The surface this binder covers on the Labrys ribosomal-protein-alanine acetyltransferase is a largely hydrophobic helix face, bordered by strand residues and polar loops. All structures and binding outcomes here are computed predictions, with no experiments behind them.

Target sequence: MDICIRKAEGEKDLSFMLGLGRRLAAVIETGLHEPAEIQAFQDAFSAVNLRNPAAGSLSLIAEDSVGIGHGFLHALPGADGITGRTIGYVALLAVTEEAEGTGVAKRLLASAEDWAREQGYAALSLDVFASNHRGRLFYERNGFATETLRLVKKL

The starting minibinder, 93 residues long: SRRQREAEQIFRDARALFELLDGGSEDFERMERLANRIFDGLLRLRGDAREEILRLRRALEEARDDPPAFRDAVFDLLRFVFQDAIRGRLGEN

Co-folded model of the target and the binder:
């Protein structure tokens, strides 16, 4: 797949990112939540990050040679929980079903790493749900290590 | 527990505030009341993030007479709350 990575701009790109971002809920399973609750959370999380991006944030589109979008990434400045130092944080990364396994997510992630280095951040961090097995494997293969685990016991 | 009920209230208020904001509401008094309830709850539950919470509150207060800045401050608050929810710092998910 022939892909170009570019910064998102305008309402068409925003609509693409919001629409594709809905797919992120599909891989979230917990012991405590109904699918509708998970979808509503994902949609709100995407909207607060994408409609009014934080200062210094980054939104990237992966599109093919004819201008069709295949993925996006949104990153922003975050804080290291131990030191308070500014680090990069990937809030959203989604690709189309057609783009799965084609290297598009890796290209987007590599661009976010370059952005974080350009900002002088020593690290790039993210959160991934335990049930998102494909995402966890992808991040591990791309050099991310688990820092903390959040455990939940249903009573 | 009392902590869990307070966290649930913050999340409910954040959802209500998000729906007003995303729906284009101009009822800034209601949005400010919801935001202030969220700030009060956050200050009780997240003493470790007190300086950040107070910074968010000041930004909203300073934006009171500037609707675009007020909306930006509310989005910043909601982003903080929803990222806390993912990380489980409010005792939810």
């Amino acid at each position: 797949m022939d892909i170009c990575i570019r910064k998102a701009e305008g309402e068409k790109d925003l609509s693409f990112m919001l629409g594709l971002g809905r797919r992120l809920a599909a891989v979230i399973e917990t012991g405590l939540h109904e699918p509708a609750e998970i979808q509503a959370f994902q949609d709100a999380f995407s909207a607060v990050n994408l409609r009014n991006p934080a200062a210094g944030s980054l939104s990237l589109i992966a599109e093919d040679s004819v201008g069709i979008g295949h993925g996006f990434l949104h990153a922003l400045p975050g804080a290291d929980g131990i030191t308070g130092r500014t680090i990069g944080y990937v809030a959203l990364l989604a690709v189309t079903e057609e783009a799965e396994g084609t290297g598009v997510a890796k290209r987007l992630l590599a661009s976010a790493e370059d952005w974080a280095r350009e900002q002088g951040y020593a690290a790039l961090s993210l959160d991934v749900f335990a049930s998102n097995h494909r995402g966890r494997l992808f991040y591990e293969r791309n050099g991310f290590a688990t820092e903390t685990l959040r455990l939940v016991k249903k009573l | 527990s009392r902590r869990q009920r307070e966290a649930e209230q913050i999340f409910r208020d954040a959802r209500a505030l998000f729906e007003l904001l995303d729906g284009g509401s101009e009822d800034f008094e209601r949005m400010e009341r919801l935001a202030n309830r969220i700030f009060d709850g956050l200050l009780r539950l997240r003493g470790d993030a007190r300086e950040e919470i107070l910074r968010l509150r000041r930004a909203l207060e300073e934006a009171r007479d500037d609707p675009p800045a007020f909306r930006d401050a509310v989005f910043d608050l909601l982003r903080f709350v929803f990222q806390d929810a993912i990380r489980g710092r409010l005792g939810e998910n």

The binder meets the target with helices 1 and 4. Each candidate is made from and compared with the template, meaning the best design so far. Swaps are always in the binder.

The first candidate combines D48->R, in a loop with no steady target contact, and F75->D, whose original ring lies against target V48 and N52. Applied to this binder, the pair is predicted to be severely detrimental to binding. No reliable bound arrangement emerges. A carboxylate beside a hydrophobic valine is a plausible cause, though neither swap is tested alone.

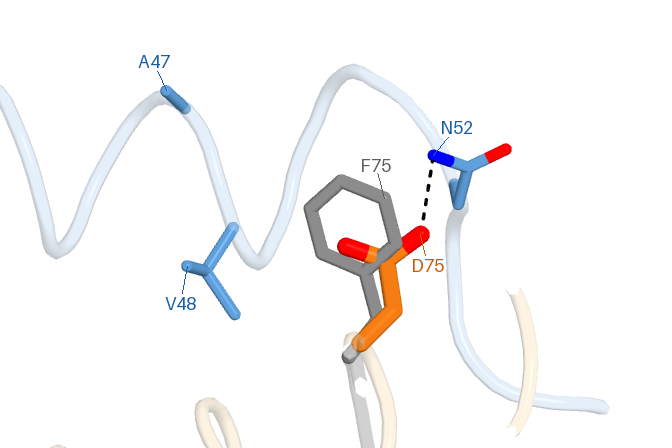
F75->D beside target A47, V48 and N52, with the old side chain gray, the new one orange and target residues blue. Each close-up shows one of several predicted models, with close polar atoms joined by dashes; the text goes by what most predictions agree on, which may be fewer bonds.

Q83->T shortens a glutamine that rests on target F45. The change leaves predicted affinity about the same. Threonine only grazes that ring, but binder F82 now reaches it, which may compensate.

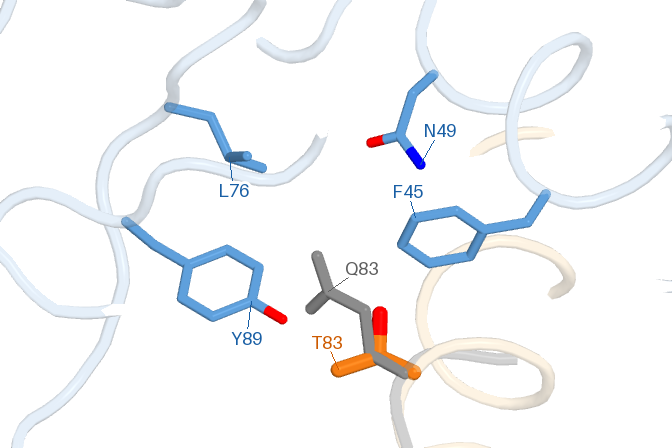
Q83->T with target F45, N49, L76 and Y89.

F11->M alters a residue with no lasting target contact, while D72->Q replaces an aspartate hydrogen-bonded to target N52. With both made, binding would probably improve, and this becomes the template. M11 stays uninvolved, whereas Q72 lies against target N52 and bonds to both its side chain and backbone. Glutamine's longer reach and amide donor likely help, though the swaps are not separated.

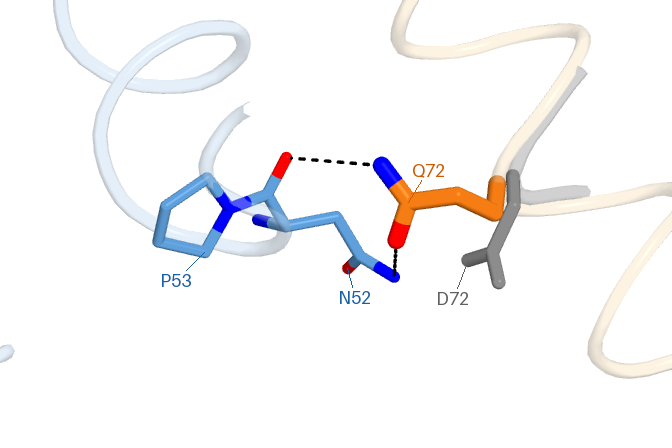
D72->Q near target N52 and P53.

D76->I comes paired with R79->W. The aspartate just brushes target A54, while the arginine bonds to the backbone of target V48 and N52 and leans on N49 and A54. Together the swaps are predicted to be highly detrimental. The complex cannot be modelled with confidence, perhaps partly because a bulky indole cannot reproduce arginine's hydrogen bonds.

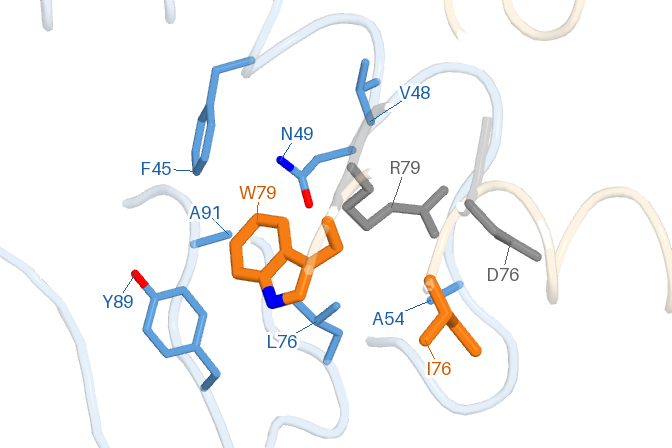
R79->W and D76->I around target F45, V48, N49 and A54.

F75->G removes the ring lying on target V48, R51 and N52, and D76->L replaces the aspartate skimming target A54. The combination decreases modelled affinity. Leucine settles on that alanine, but glycine makes little contact and binder Q72 loses its hydrogen bonds to target N52. Glycine may loosen helix 4, although the leucine could also be responsible.

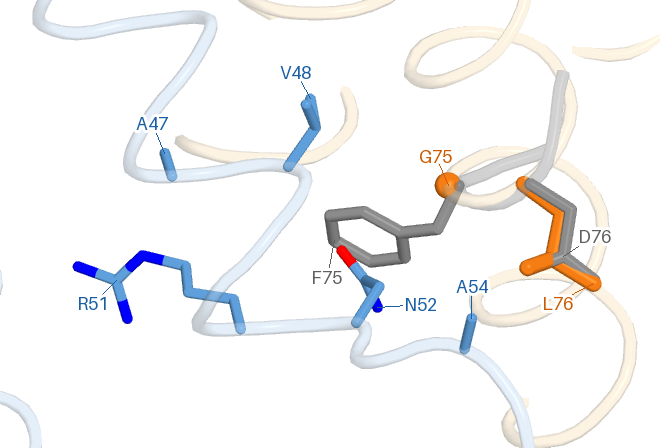
F75->G and D76->L facing target V48, R51, N52 and A54.

R87->W replaces an arginine that touches target Y89 and forms a salt bridge with target D127. Binding would probably be compromised. Tryptophan hydrogen-bonds to both and reaches target V128 and F129, while binder R89 takes over the salt bridge. However, binder L78, F82 and I86 each lose packing, suggesting that accommodating the ring disturbs the hydrophobic center.

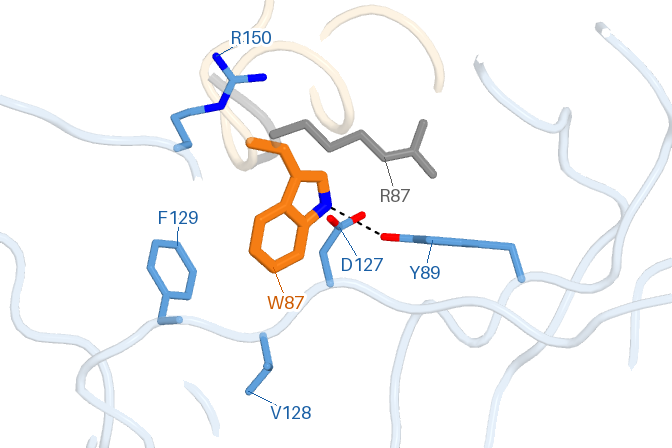
R87->W among target Y89, D127, V128 and F129.

Q83->W enlarges the residue lying against target F45. In this binder, the swap is predicted to be detrimental. The indole sits on target G78 and Y89 instead, and binder F82 loses touch with target F41 and F45. So much bulk probably interferes with the neighbors' fit.

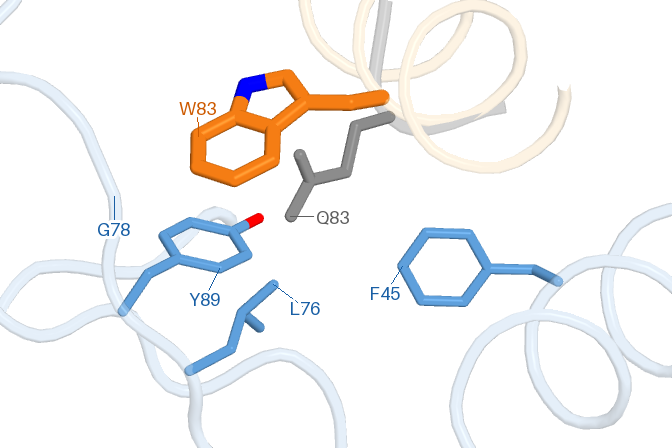
Q83->W with target F45, L76, G78 and Y89.

R79->V replaces the arginine bonded to the backbone of target V48 and N52. The change lowers predicted affinity. Valine touches target V48 and N49, but its side chain cannot donate hydrogen bonds, which likely explains the loss.

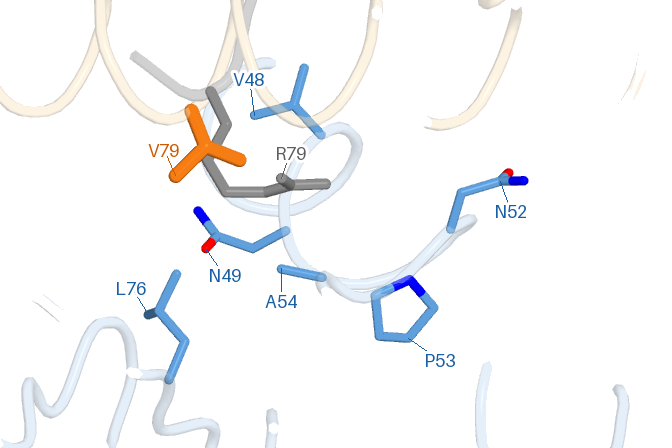
R79->V near target V48, N49, N52 and A54.

L78->E changes a leucine resting on target V48, and G88->W a loop glycine in faint contact with target R150. With these made, binding would probably be badly compromised. There is no trustworthy pose to inspect. Burying a charge against valine could be costly, as could forcing tryptophan into a glycine's place.

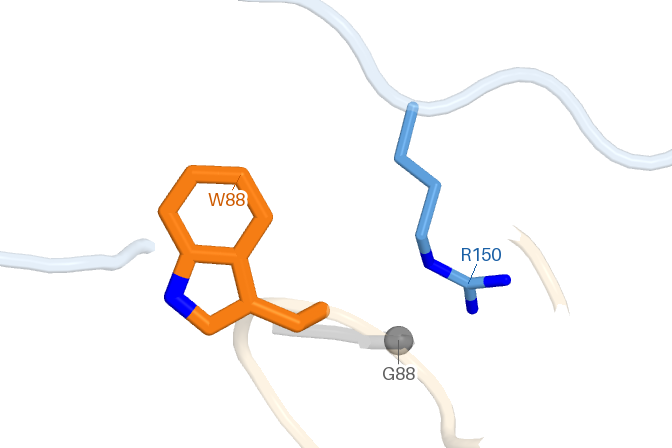
G88->W near target R150, with the variant laid onto the template's pose.

R15->F, on helix 1, replaces an arginine that lies against target F41. This is predicted to be beneficial, and the swap joins the template. The ring covers target A40, F41 and A44. Small alanines beside an aromatic residue offer a shallow nonpolar surface, which presumably suits phenylalanine better than a charged side chain.

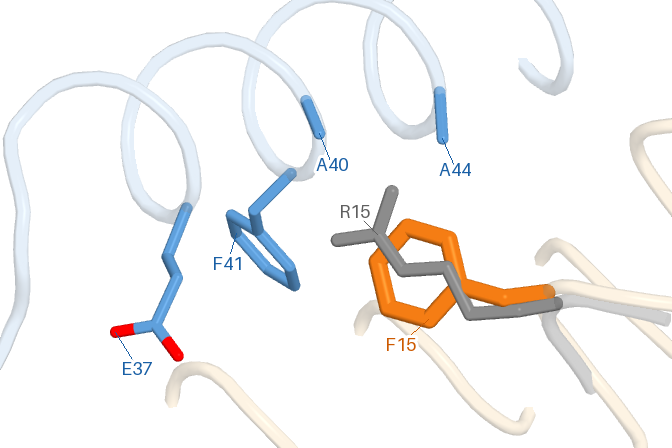
R15->F beside target E37, A40, F41 and A44.

R79->Y exchanges the arginine that bonds to the target backbone at V48 and N52 for an aromatic residue. Computed affinity decreases. Tyrosine packs against target F45, V48, N49 and L76 without making those bonds. As with valine, packing seems a poor substitute for them.

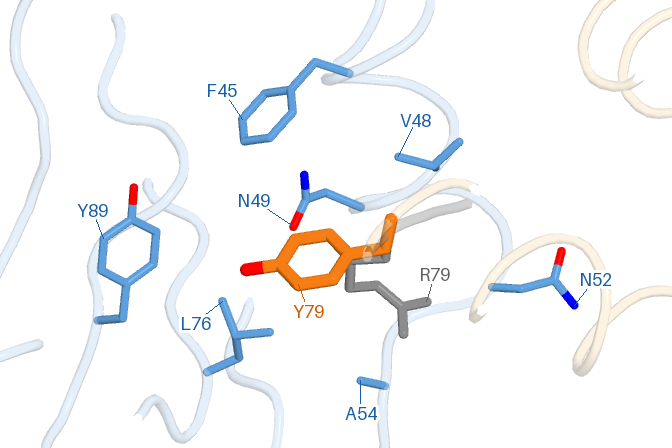
R79->Y among target F45, V48, N49 and L76.

F82->I replaces the ring seated on target F41, A44 and V48. Binding would probably suffer greatly. Isoleucine retains those partners and adds target F45, so the local contacts do not explain the drop. Elsewhere, binder Q72 loses its backbone bond to target N52 and binder Q83 parts from target Y89, hinting that the branched side chain seats helix 4 differently.

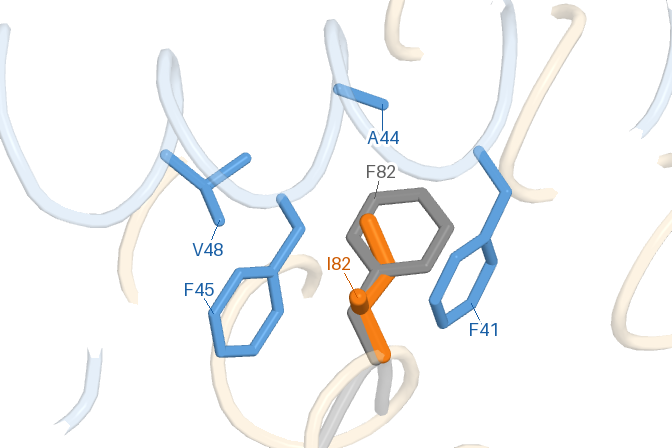
F82->I against target F41, A44, F45 and V48.

I86->V trims a residue touching target F41, F45 and D127. The swap is predicted to be roughly neutral, so the template keeps isoleucine. Valine reaches the same partners, suggesting that the extra carbon contributes little.

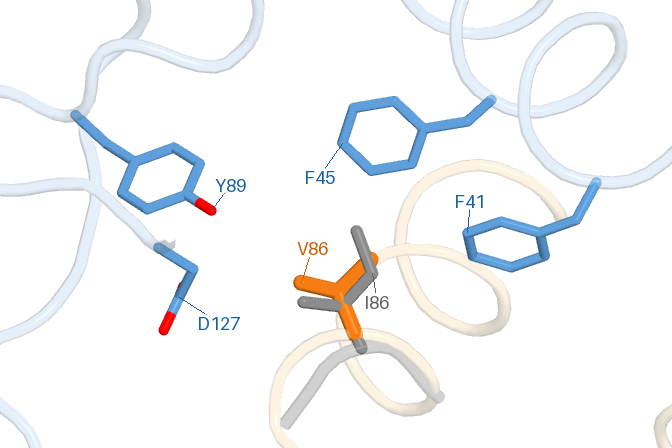
I86->V with target F41, F45, Y89 and D127.

F75->A cuts back the side chain lying across target V48, R51 and N52. The change greatly increases predicted affinity and is carried forward. Alanine touches only target N52, and binder Q72 loses its bond to that residue's side chain. Meanwhile, binder R79 gains packing on target V48 and a hydrogen bond to N49, and binder F82 regains target F45. A small residue may let the helix settle more closely, and alanine offers this without glycine's flexibility or aspartate's charge.

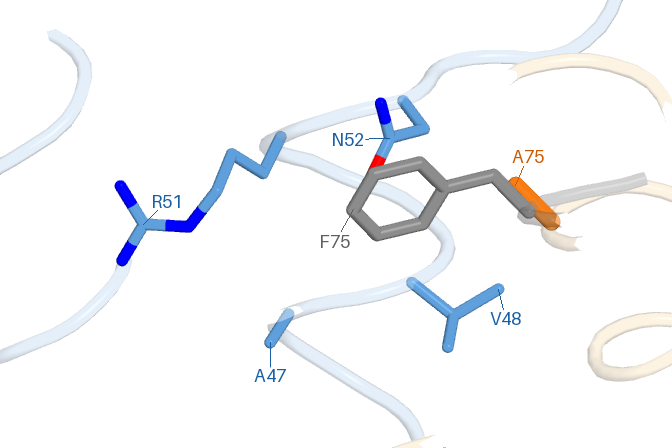
F75->A beside target A47, V48, R51 and N52.

Q83->I replaces a glutamine now resting on target Y89, and G88->D the glycine just within reach of target R150. Binding would probably be essentially untouched, and neither swap is kept. Isoleucine contacts target F45 and Y89, and aspartate forms a salt bridge with R150. Such a peripheral ion pair may barely repay the cost of shedding water, or the swaps may offset each other.

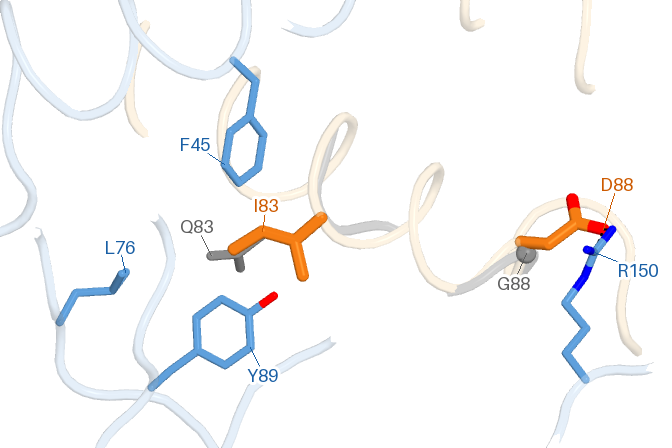
Q83->I and G88->D with target F45, L76, Y89 and R150.

L21->M alters a helix 1 residue that skims target N52. It is predicted to be about neutral, and leucine stays. Methionine makes the same glancing contact, so this similar side chain probably offers the target nothing new.

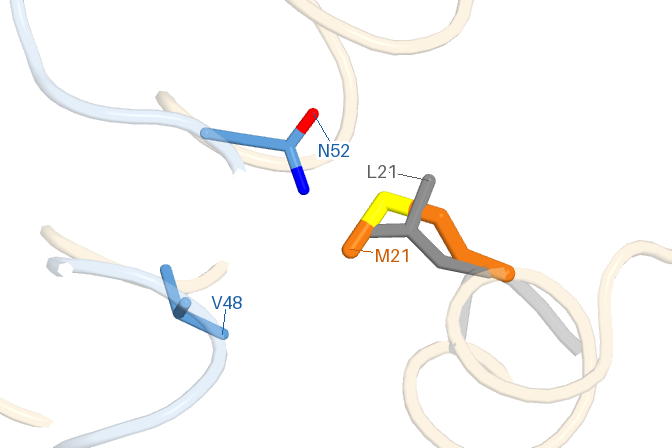
L21->M near target V48 and N52.

The best design overall carries F11->M, R15->F, D72->Q and F75->A. It has a confidently modelled interface and is predicted to bind far better than the start.

Its sequence: SRRQREAEQIMRDAFALFELLDGGSEDFERMERLANRIFDGLLRLRGDAREEILRLRRALEEARDDPPAFRQAVADLLRFVFQDAIRGRLGEN

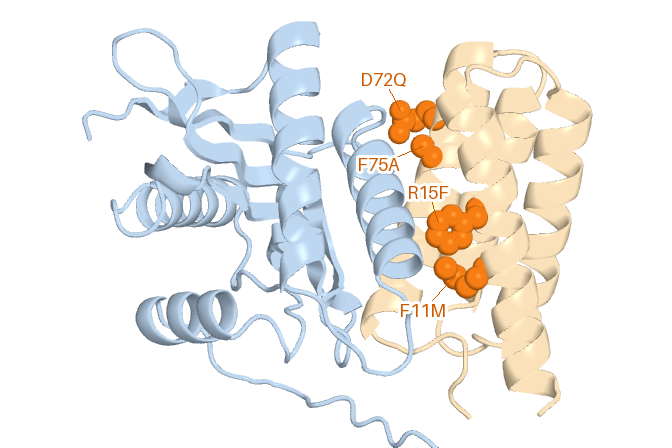
The whole final complex, with the target pale blue, the binder pale orange and side chains that differ from the start as orange spheres.

For this target, the predictions favor nonpolar cover over its A40, F41, A44, F45 and V48, supplied by binder F15, F18, L78, F82 and I86. Phenylalanine is preferred over arginine at binder position 15 and strongly over isoleucine at 82, while 86 accepts valine too. Position 75 does best with small, helix-friendly alanine.

Around that patch, they favor long polar side chains: binder R79, and probably Q72, bonding to the target backbone around N52, and binder R87 paired with target D127. Binder D22 also pairs with target R51, though no swap tests it. Position 83 tolerates glutamine, threonine and apparently isoleucine.

The predictions argue against replacing binder R79 with a hydrophobic or aromatic residue, and against tryptophan at 83 or 87. Acidic residues at 75 or 78 and glycine at 75 also look risky, though that evidence comes only from paired swaps.